Scientist: How does the starting antibody Fv sit on its target, a DUF3263 domain-containing protein from Microbacterium?

Target: MPAPTVQQLLDFEAAHADGLGDIEGEIRRMLGIPPARYFQLLMRAAATMEGQAHDAITAHRILRQIATSRATAAPSPGRAGPRGARS

Starting design: VH: QVQLVQSGGEVKKPGASVKVSCKASGYNEIHLVISWVRQAPGQGLEWMGWIRLGDGETKYAQKVQGRVSMTIDTHTSTANMELRSLRSDDTAVYYCAKSWQSLAATRPPGPLDVWGQGTTVTVSS VL: DVVMTQSPLSLPVTLGQPASISCRSSQSLVNSKGNNVLSWFQQRPGQSPRRLIYKASHRYSGVPDRFSGSGSGTDFTLKISRVEAEDVGVYYCMQPLQEPLTFGGGTKVEIK

Modelled complex:
Amino acid sequence: MPAPTVQQLLDFEAAHADGLGDIEGEIRRMLGIPPARYFQLLMRAAATMEGQAHDAITAHRILRQIATSRATAAPSPGRAGPRGARS
Amino acid sequence: QVQLVQSGGEVKKPGASVKVSCKASGYNEIHLVISWVRQAPGQGLEWMGWIRLGDGETKYAQKVQGRVSMTIDTHTSTANMELRSLRSDDTAVYYCAKSWQSLAATRPPGPLDVWGQGTTVTVSS
Amino acid sequence: DVVMTQSPLSLPVTLGQPASISCRSSQSLVNSKGNNVLSWFQQRPGQSPRRLIYKASHRYSGVPDRFSGSGSGTDFTLKISRVEAEDVGVYYCMQPLQEPLTFGGGTKVEIK
Repeated sequence: MPAPTVQQLLDFEAAHADGLGDIEGEIRRMLGIPPARYFQLLMRAAATMEGQAHDAITAHRILRQIATSRATAAPSPGRAGPRGARS
Repeated sequence: QVQLVQSGGEVKKPGASVKVSCKASGYNEIHLVISWVRQAPGQGLEWMGWIRLGDGETKYAQKVQGRVSMTIDTHTSTANMELRSLRSDDTAVYYCAKSWQSLAATRPPGPLDVWGQGTTVTVSS
Repeated sequence: DVVMTQSPLSLPVTLGQPASISCRSSQSLVNSKGNNVLSWFQQRPGQSPRRLIYKASHRYSGVPDRFSGSGSGTDFTLKISRVEAEDVGVYYCMQPLQEPLTFGGGTKVEIK
């Protein structure tokens, strides 16, 4: 099975926004890849000009979420509440 | 494919704290949301809150707000739930359960697809 | 909060006979895409809950086809066409549409 395209990855992410059903099973069946590989490919797809031209909203949400995750320090005990910005 | 393995049961005195862990075996994925659900003896299921693995965002049920903390250790793919100021009515089996959440989503996590084996917490005076 | 009400609380059934479990929500469970966001779980004695149904009527992989879900809006039903001994346990409906996530009180299915 050929690797998923940038468009297929972004379209899959957008189409499953409600998170209903067996999404990891759908990734394997529809995209032919393991869910862990899906995440790696999705990050790359969101960063490309092709991906952003295809679906800027989804791509930018992914990029913002990844940037927030990388900026987060190691979890502190008792930490809660909304996602915070970190320097 | 994702399996959730919880820490062992605990016996606590009122006023103490308990920390229950939930390891998501497989891999660390930004789409994972871990909910905590408890079940008192002979009773139904009560949602306590969730934590999103990707950014650590949390939401707590009002009944436990102020007494609960949910955290994630990304190196070990382990979610932790700490419940403080324990009372006898906190005696329950505590479950973790996972959902998948799209990075494009702005809504609560989806269905609880996979459940841990449960952790019995007994609070006795 | 969305209140989930199940009936009956206890459902004794003869092996091989059908079982029907009702779940009613205090608010519509239809999301913006028109899906009925209602899940069903089975909890066998001494076990953790296990997924059965999502979106009111869709079976998860590995769930026997004797289980079926139906309903819309606020009124939902789980049916077991022919009860088997392994179906003994407590069944819960749950709505993941809005926080807090809320469960029905459960329906205990047992063989009489």

Colleague: Heavy-chain CDR-H3 lies across target Glu13, His16, Ala17 and Ile23, CDR-H1 reaches target Phe39, and the light chain covers the target's Leu20–Gly21 loop. Every structure and every gain, loss or tie here is computed, not measured. Numbering is sequential along each chain, and residues without a chain label are the target's.

Scientist: Light-chain Tyr54 rests on Gly21, which light-chain Tyr60 grazes. Where does light-chain Y54R+Y60R land relative to the start?

Colleague: Below it, by prediction, with no reliable pose to explain why.

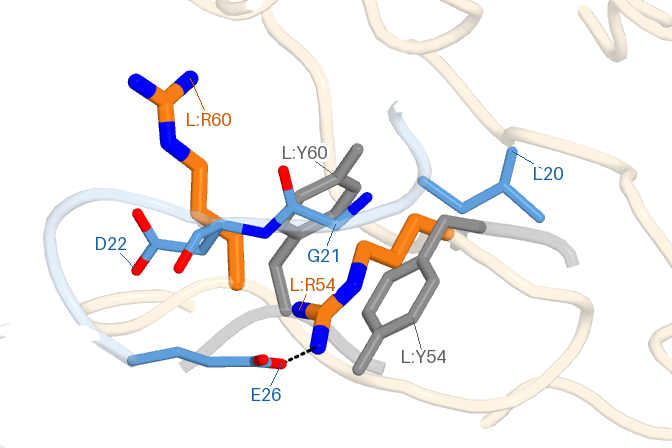
Light-chain Y54R+Y60R near Gly21 and Asp22, with old side chains gray, new ones orange and target residues blue. These views use one predicted model apiece and draw its polar contacts as dashes; only those that persist from model to model count as bonds in the text.

Scientist: Light-chain Asn35 brushes Asp18. Would N35S be a step backward?

Colleague: No, more like standing still in the predictions. Serine makes no lasting contact, so that touch seems dispensable. The start remains the running best.

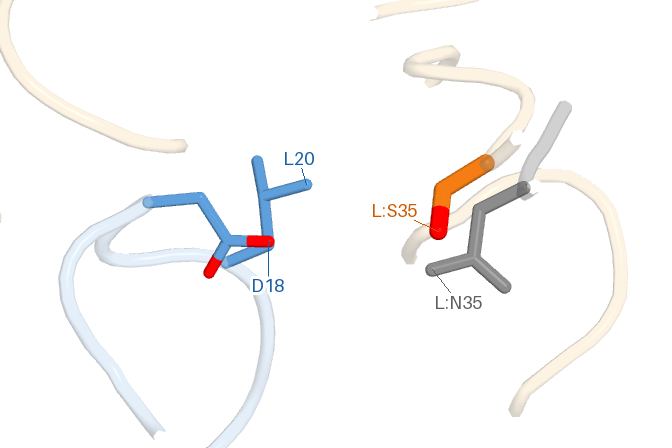
Light-chain N35S near Asp18 and Leu20.

Scientist: Heavy-chain Tyr27 lies against Pro35 and Ala36, and light-chain Tyr54 against Gly21. How would you label heavy-chain Y27I + light-chain Y54R?

Colleague: Detrimental, as modelled. The pose is uncertain. Both mutants containing light-chain Y54R decline, though neither isolates it.

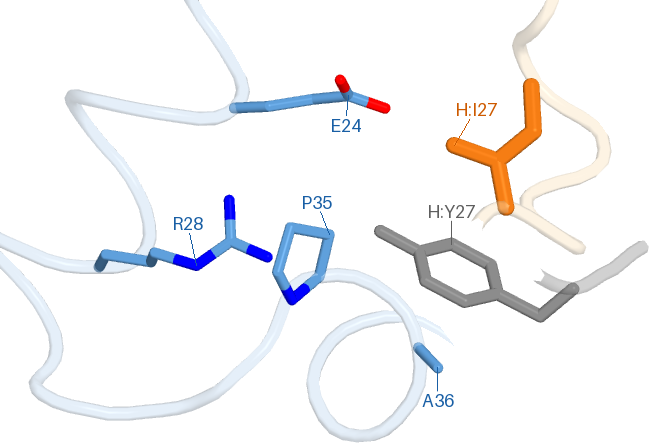
Heavy-chain Y27I, overlaid on the earlier pose, near Pro35 and Ala36.

Scientist: Heavy-chain Gly110 skims Asp18 and Gly19, and light-chain Tyr60 skims Gly21. With heavy-chain G110L + light-chain Y60M, should we expect improvement?

Colleague: No, expect no meaningful change. The leucine finds no stable partner, while methionine lies against Asp22. The binder shifts, gaining contact with Phe39 but losing a hydrogen bond to Glu13, perhaps an even trade.

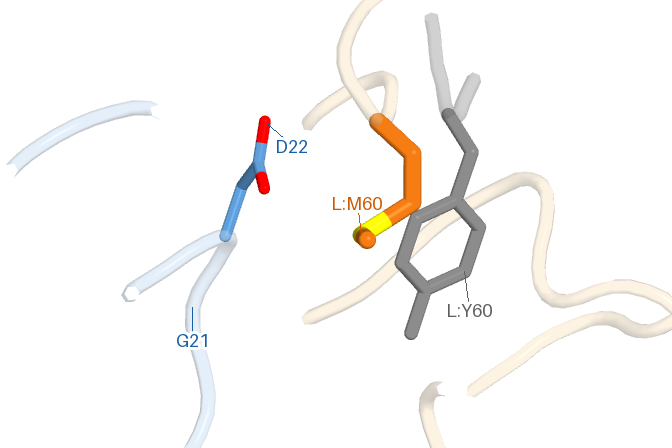
Light-chain Y60M near Gly21 and Asp22.

Scientist: Heavy-chain Asp55 grazes Gln65 and Ser69, while heavy-chain Ser102 hydrogen-bonds to Glu13's side chain and backbone and touches Ala17. Can D55I+S102K out-bind the running best?

Colleague: No, it is predicted to fall short. No dependable pose emerges, but lysine may be too long for the serine's place.

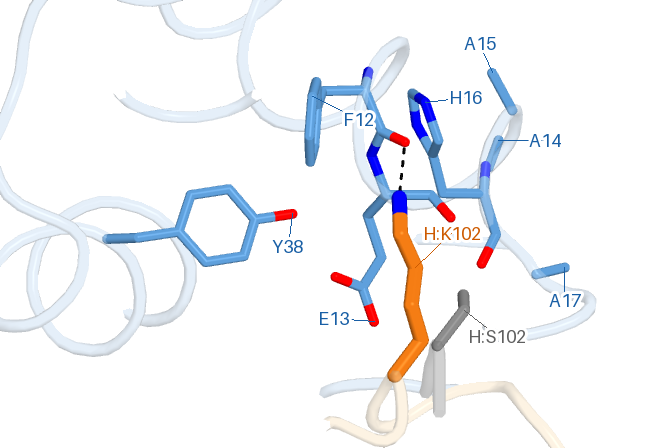
Heavy-chain S102K near Glu13 and Ala17.

Scientist: Heavy-chain Glu29 has no consistent contact. Would E29T make a stronger or weaker candidate?

Colleague: Stronger, the predictions suggest, and it becomes the running best. Threonine meets Phe39, as heavy-chain Leu103 now does too. A small, uncharged side chain with a methyl group probably suits that ring better than a carboxylate.

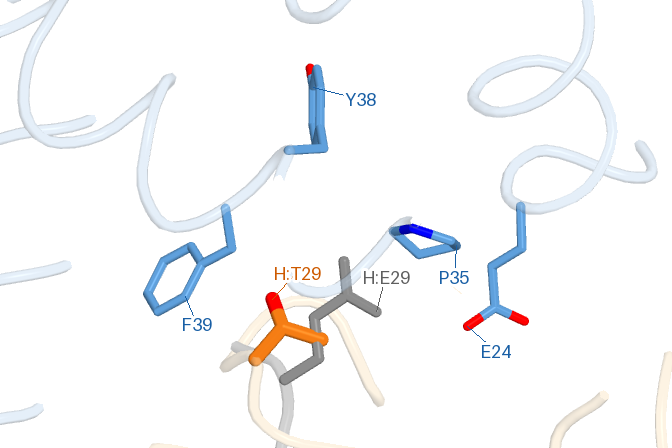
Heavy-chain E29T near Phe39.

Scientist: Light-chain Asn31 brushes Asp18 and Leu20, and light-chain Tyr60 now rests on Gly21 and Asp22. Where does N31K+Y60K land?

Colleague: Below the running best, as computed. Light-chain Lys31 stays peripheral, and light-chain Lys60 forms a salt bridge with Asp22. However, heavy-chain Asp113 also nears Asp22, and light-chain Tyr54 leaves Leu20. Repulsion and lost packing may outweigh an exposed ion pair.

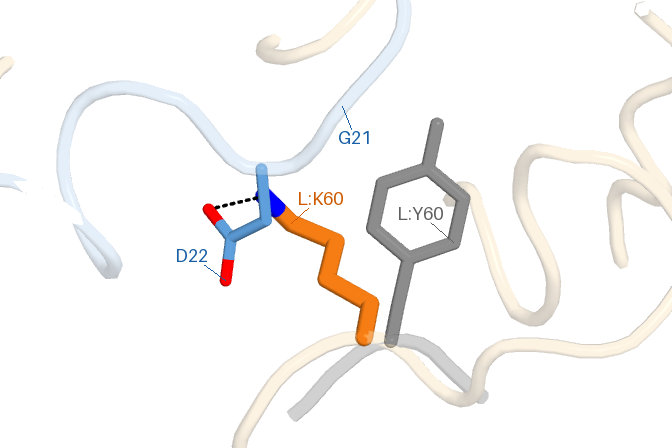
Light-chain Y60K near Gly21 and Asp22.

Scientist: Heavy-chain Ile30 contacts Phe39, Ile66 and Ser69. Heavy-chain His31 hydrogen-bonds to Glu13 and touches Tyr38. Would I30L+H31Q be a step backward?

Colleague: No, a predicted step forward, and both swaps carry on. Leucine keeps the same partners, while glutamine keeps the Glu13 bond and leans on Phe39. The pose shifts, adding hydrogen bonds from heavy-chain Asp55 to Ser69 and light-chain Asn31 to Asp18. The fit around Phe39 may be better, but neither swap can take sole credit.

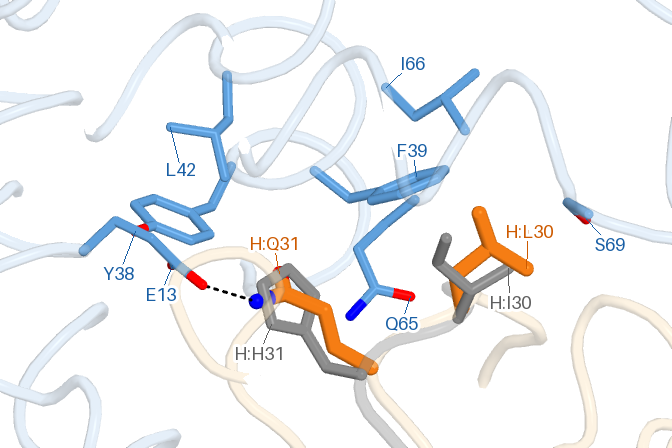
Heavy-chain I30L+H31Q near Glu13, Phe39 and Ile66.

Scientist: Heavy-chain Ala104 touches Glu13 and bonds to Arg61 through its backbone, while heavy-chain Gly110 skims Gly19. Is A104T+G110E beneficial, detrimental or neutral?

Colleague: Strongly detrimental, by prediction. Without a trustworthy pose, repulsion between the new glutamate and the target's acidic loop is only a guess.

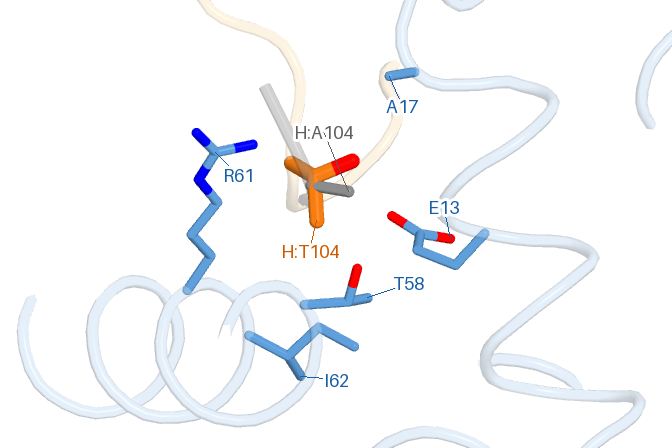
Heavy-chain A104T near Glu13 and Arg61.

Scientist: Heavy-chain Pro111 sits on Leu20, and light-chain Tyr54 on Leu20 and Gly21. Should we expect heavy-chain P111I + light-chain Y54N to help?

Colleague: No, expect a steep decline. Isoleucine still meets Leu20, and asparagine hydrogen-bonds to Gly21's backbone, but the binder shifts and loses contacts with Ile66 and Ser69. Losing either the proline's rigidity or the aromatic ring could be responsible.

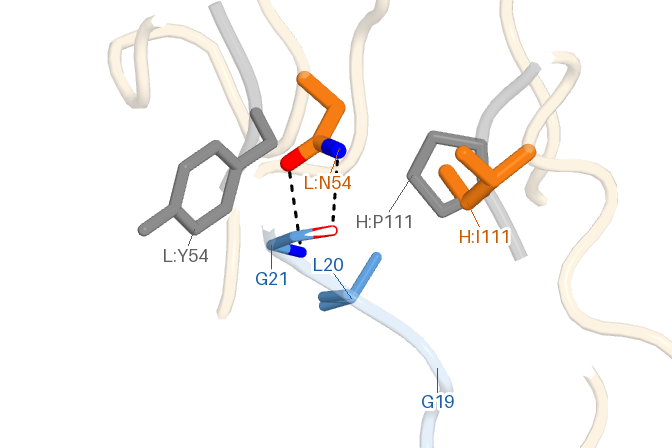
Heavy-chain P111I + light-chain Y54N near Leu20 and Gly21.

Scientist: Heavy-chain Tyr27 now hydrogen-bonds to Glu24 besides touching Pro35 and Ala36. Heavy-chain Leu103 contacts Phe39 and Ile62, its backbone bonding to Glu13. Can Y27H+L103A out-bind the running best?

Colleague: No, it falls far short in the predictions. In a shifted pose, histidine touches Ala36 and Phe39 but lacks the Glu24 bond. Alanine keeps Glu13 and Ile62 but cannot reach Phe39. Both smaller side chains may leave gaps.

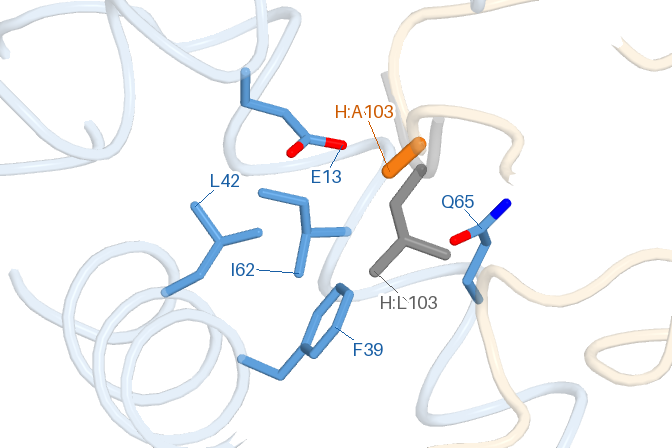
Heavy-chain L103A near Phe39 and Ile62.

Scientist: Heavy-chain Ser102 hydrogen-bonds to Glu13 and touches Ala17. Is S102R a stronger or weaker candidate?

Colleague: Much weaker, as modelled. Arginine forms a salt bridge with Glu13, but the binder moves, pulling heavy-chain Thr29 and heavy-chain Leu30 off Phe39. As with lysine earlier, there seems too little room for a long side chain.

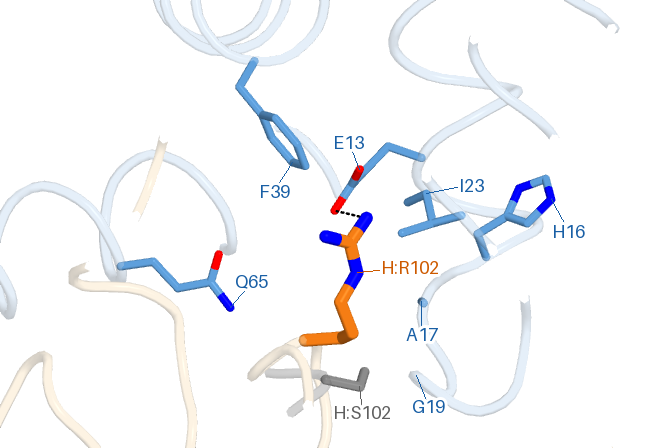
Heavy-chain S102R near Glu13 and Ala17, with the old binder overlaid on the new pose.

Scientist: Heavy-chain Leu30 spans Phe39, Ile66 and Ser69. Where does L30T land?

Colleague: Far below the running best, by prediction. Threonine keeps only Phe39, and heavy-chain Asp55 loses its Ser69 bond. Bridging these helices apparently takes a larger hydrophobic side chain.

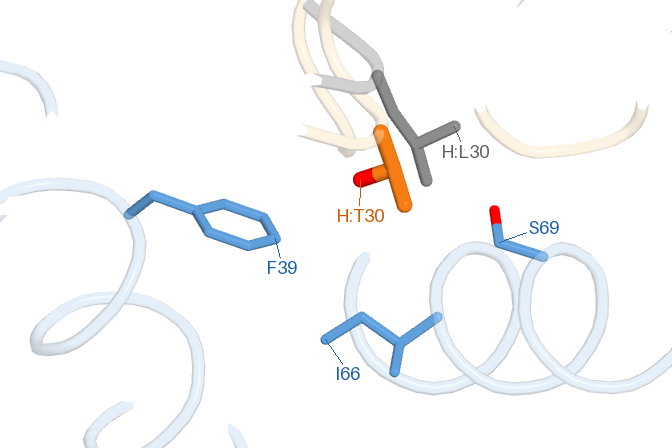
Heavy-chain L30T near Phe39, Ile66 and Ser69.

Scientist: Light-chain Tyr60 rests on Gly21. Would Y60G be a step backward?

Colleague: Yes, predicted binding worsens sharply. Glycine loses the contact, and heavy-chain Asp113 approaches the like-charged Glu24. Since methionine was tolerated in a pair, uncharged bulk may be what counts here.

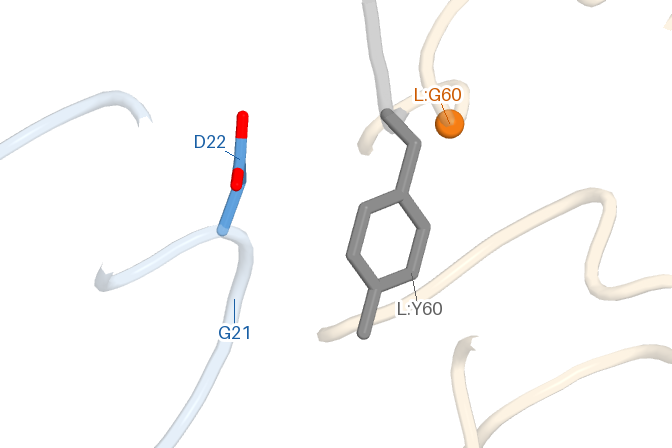
Light-chain Y60G near Gly21 and Asp22.

Scientist: Heavy-chain Leu30 touches Phe39, Ile66 and Ser69, and heavy-chain Leu32 grazes Glu24. Which label fits L30P+L32S?

Colleague: Detrimental, as computed. Serine still grazes Glu24, while proline, like threonine, reaches only Phe39. Heavy-chain Tyr27 also loses its Glu24 bond. Short reach may again matter, though the swaps cannot be separated.

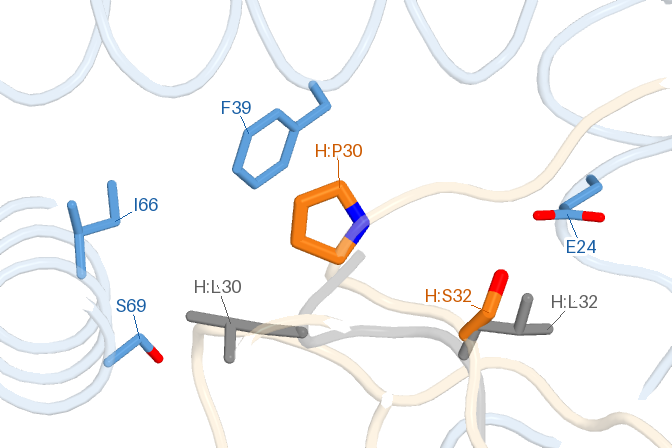
Heavy-chain L30P+L32S near Glu24, Phe39 and Ile66.

Scientist: Heavy-chain Ala104 contacts Glu13 and Arg61, and light-chain Tyr54 covers Leu20 and Gly21. Should we expect heavy-chain A104I + light-chain Y54H to help?

Colleague: Yes, improvement is expected, and both swaps join the running best. Isoleucine nestles against Ala17, Thr58 and Arg61, though the backbone bond goes. Histidine keeps a ring on Gly21. The added nonpolar packing plausibly helps, but it is not isolated.

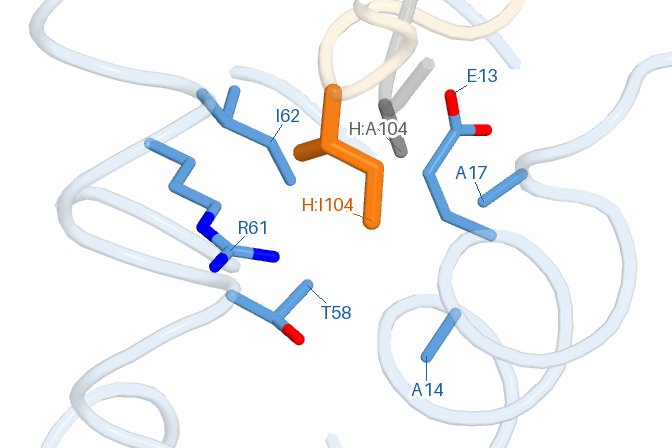
Heavy-chain A104I near Ala17, Thr58 and Arg61.

Scientist: Heavy-chain Ile104 sits against Ala17, Thr58 and Arg61, and heavy-chain Arg107 hydrogen-bonds to Asp18's backbone. Can I104K+R107T out-bind the running best?

Colleague: No, it is predicted to fall far short. Lysine only brushes Ala17 and Arg61, threonine lets go of Asp18, and the shifted binder loses packing on Ile66. Positive charge beside Arg61 and the lost Asp18 bond could both contribute.

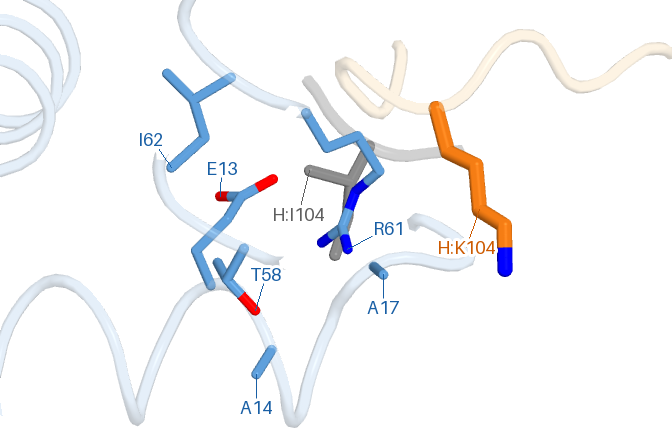
Heavy-chain I104K near Ala17, Thr58 and Arg61.

Scientist: Which design comes out best overall?

Colleague: The one with heavy-chain E29T+I30L+H31Q+A104I and light-chain Y54H. It is predicted to be far better than the start, with a confidently modelled interface.

Final design: VH: QVQLVQSGGEVKKPGASVKVSCKASGYNTLQLVISWVRQAPGQGLEWMGWIRLGDGETKYAQKVQGRVSMTIDTHTSTANMELRSLRSDDTAVYYCAKSWQSLIATRPPGPLDVWGQGTTVTVSS VL: DVVMTQSPLSLPVTLGQPASISCRSSQSLVNSKGNNVLSWFQQRPGQSPRRLIHKASHRYSGVPDRFSGSGSGTDFTLKISRVEAEDVGVYYCMQPLQEPLTFGGGTKVEIK

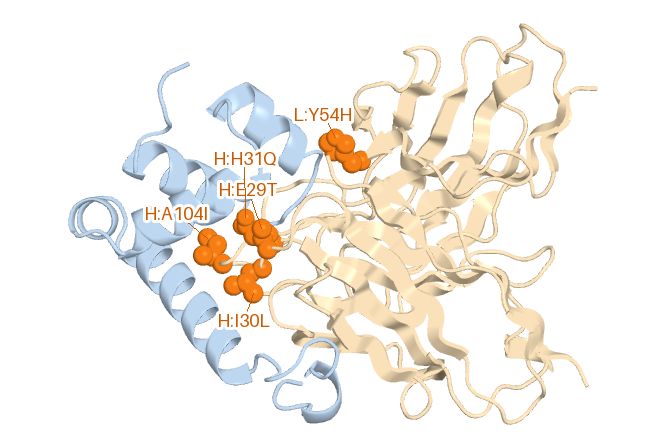
The final complex, with the target pale blue, the binder pale orange and changed side chains as orange spheres.

Scientist: What does this target want from a binder?

Colleague: The predictions favor close packing around Phe39: threonine at heavy-chain 29, a leucine-sized hydrophobe at heavy-chain 30 reaching Ile66, and leucine at heavy-chain 103. They favor hydrogen bonds to Glu13 from glutamine at heavy-chain 31 and a small serine at heavy-chain 102, with isoleucine at heavy-chain 104 beside Thr58.

The best design also keeps heavy-chain Tyr27 and heavy-chain Lys98 on Glu24, heavy-chain Trp100 on His16 and Ile23, heavy-chain Arg107 on Asp18, and heavy-chain Pro111 on Leu20. Along Gly21 and Asp22, the predictions favor a ring at light-chain 54 and uncharged bulk at light-chain 60, though much of this evidence comes from paired swaps.

They disfavor shrinking heavy-chain 30 or light-chain 60, and adding positive charge just because the target is acidic. Every mutant introducing lysine or arginine is predicted to be worse, even when a salt bridge forms.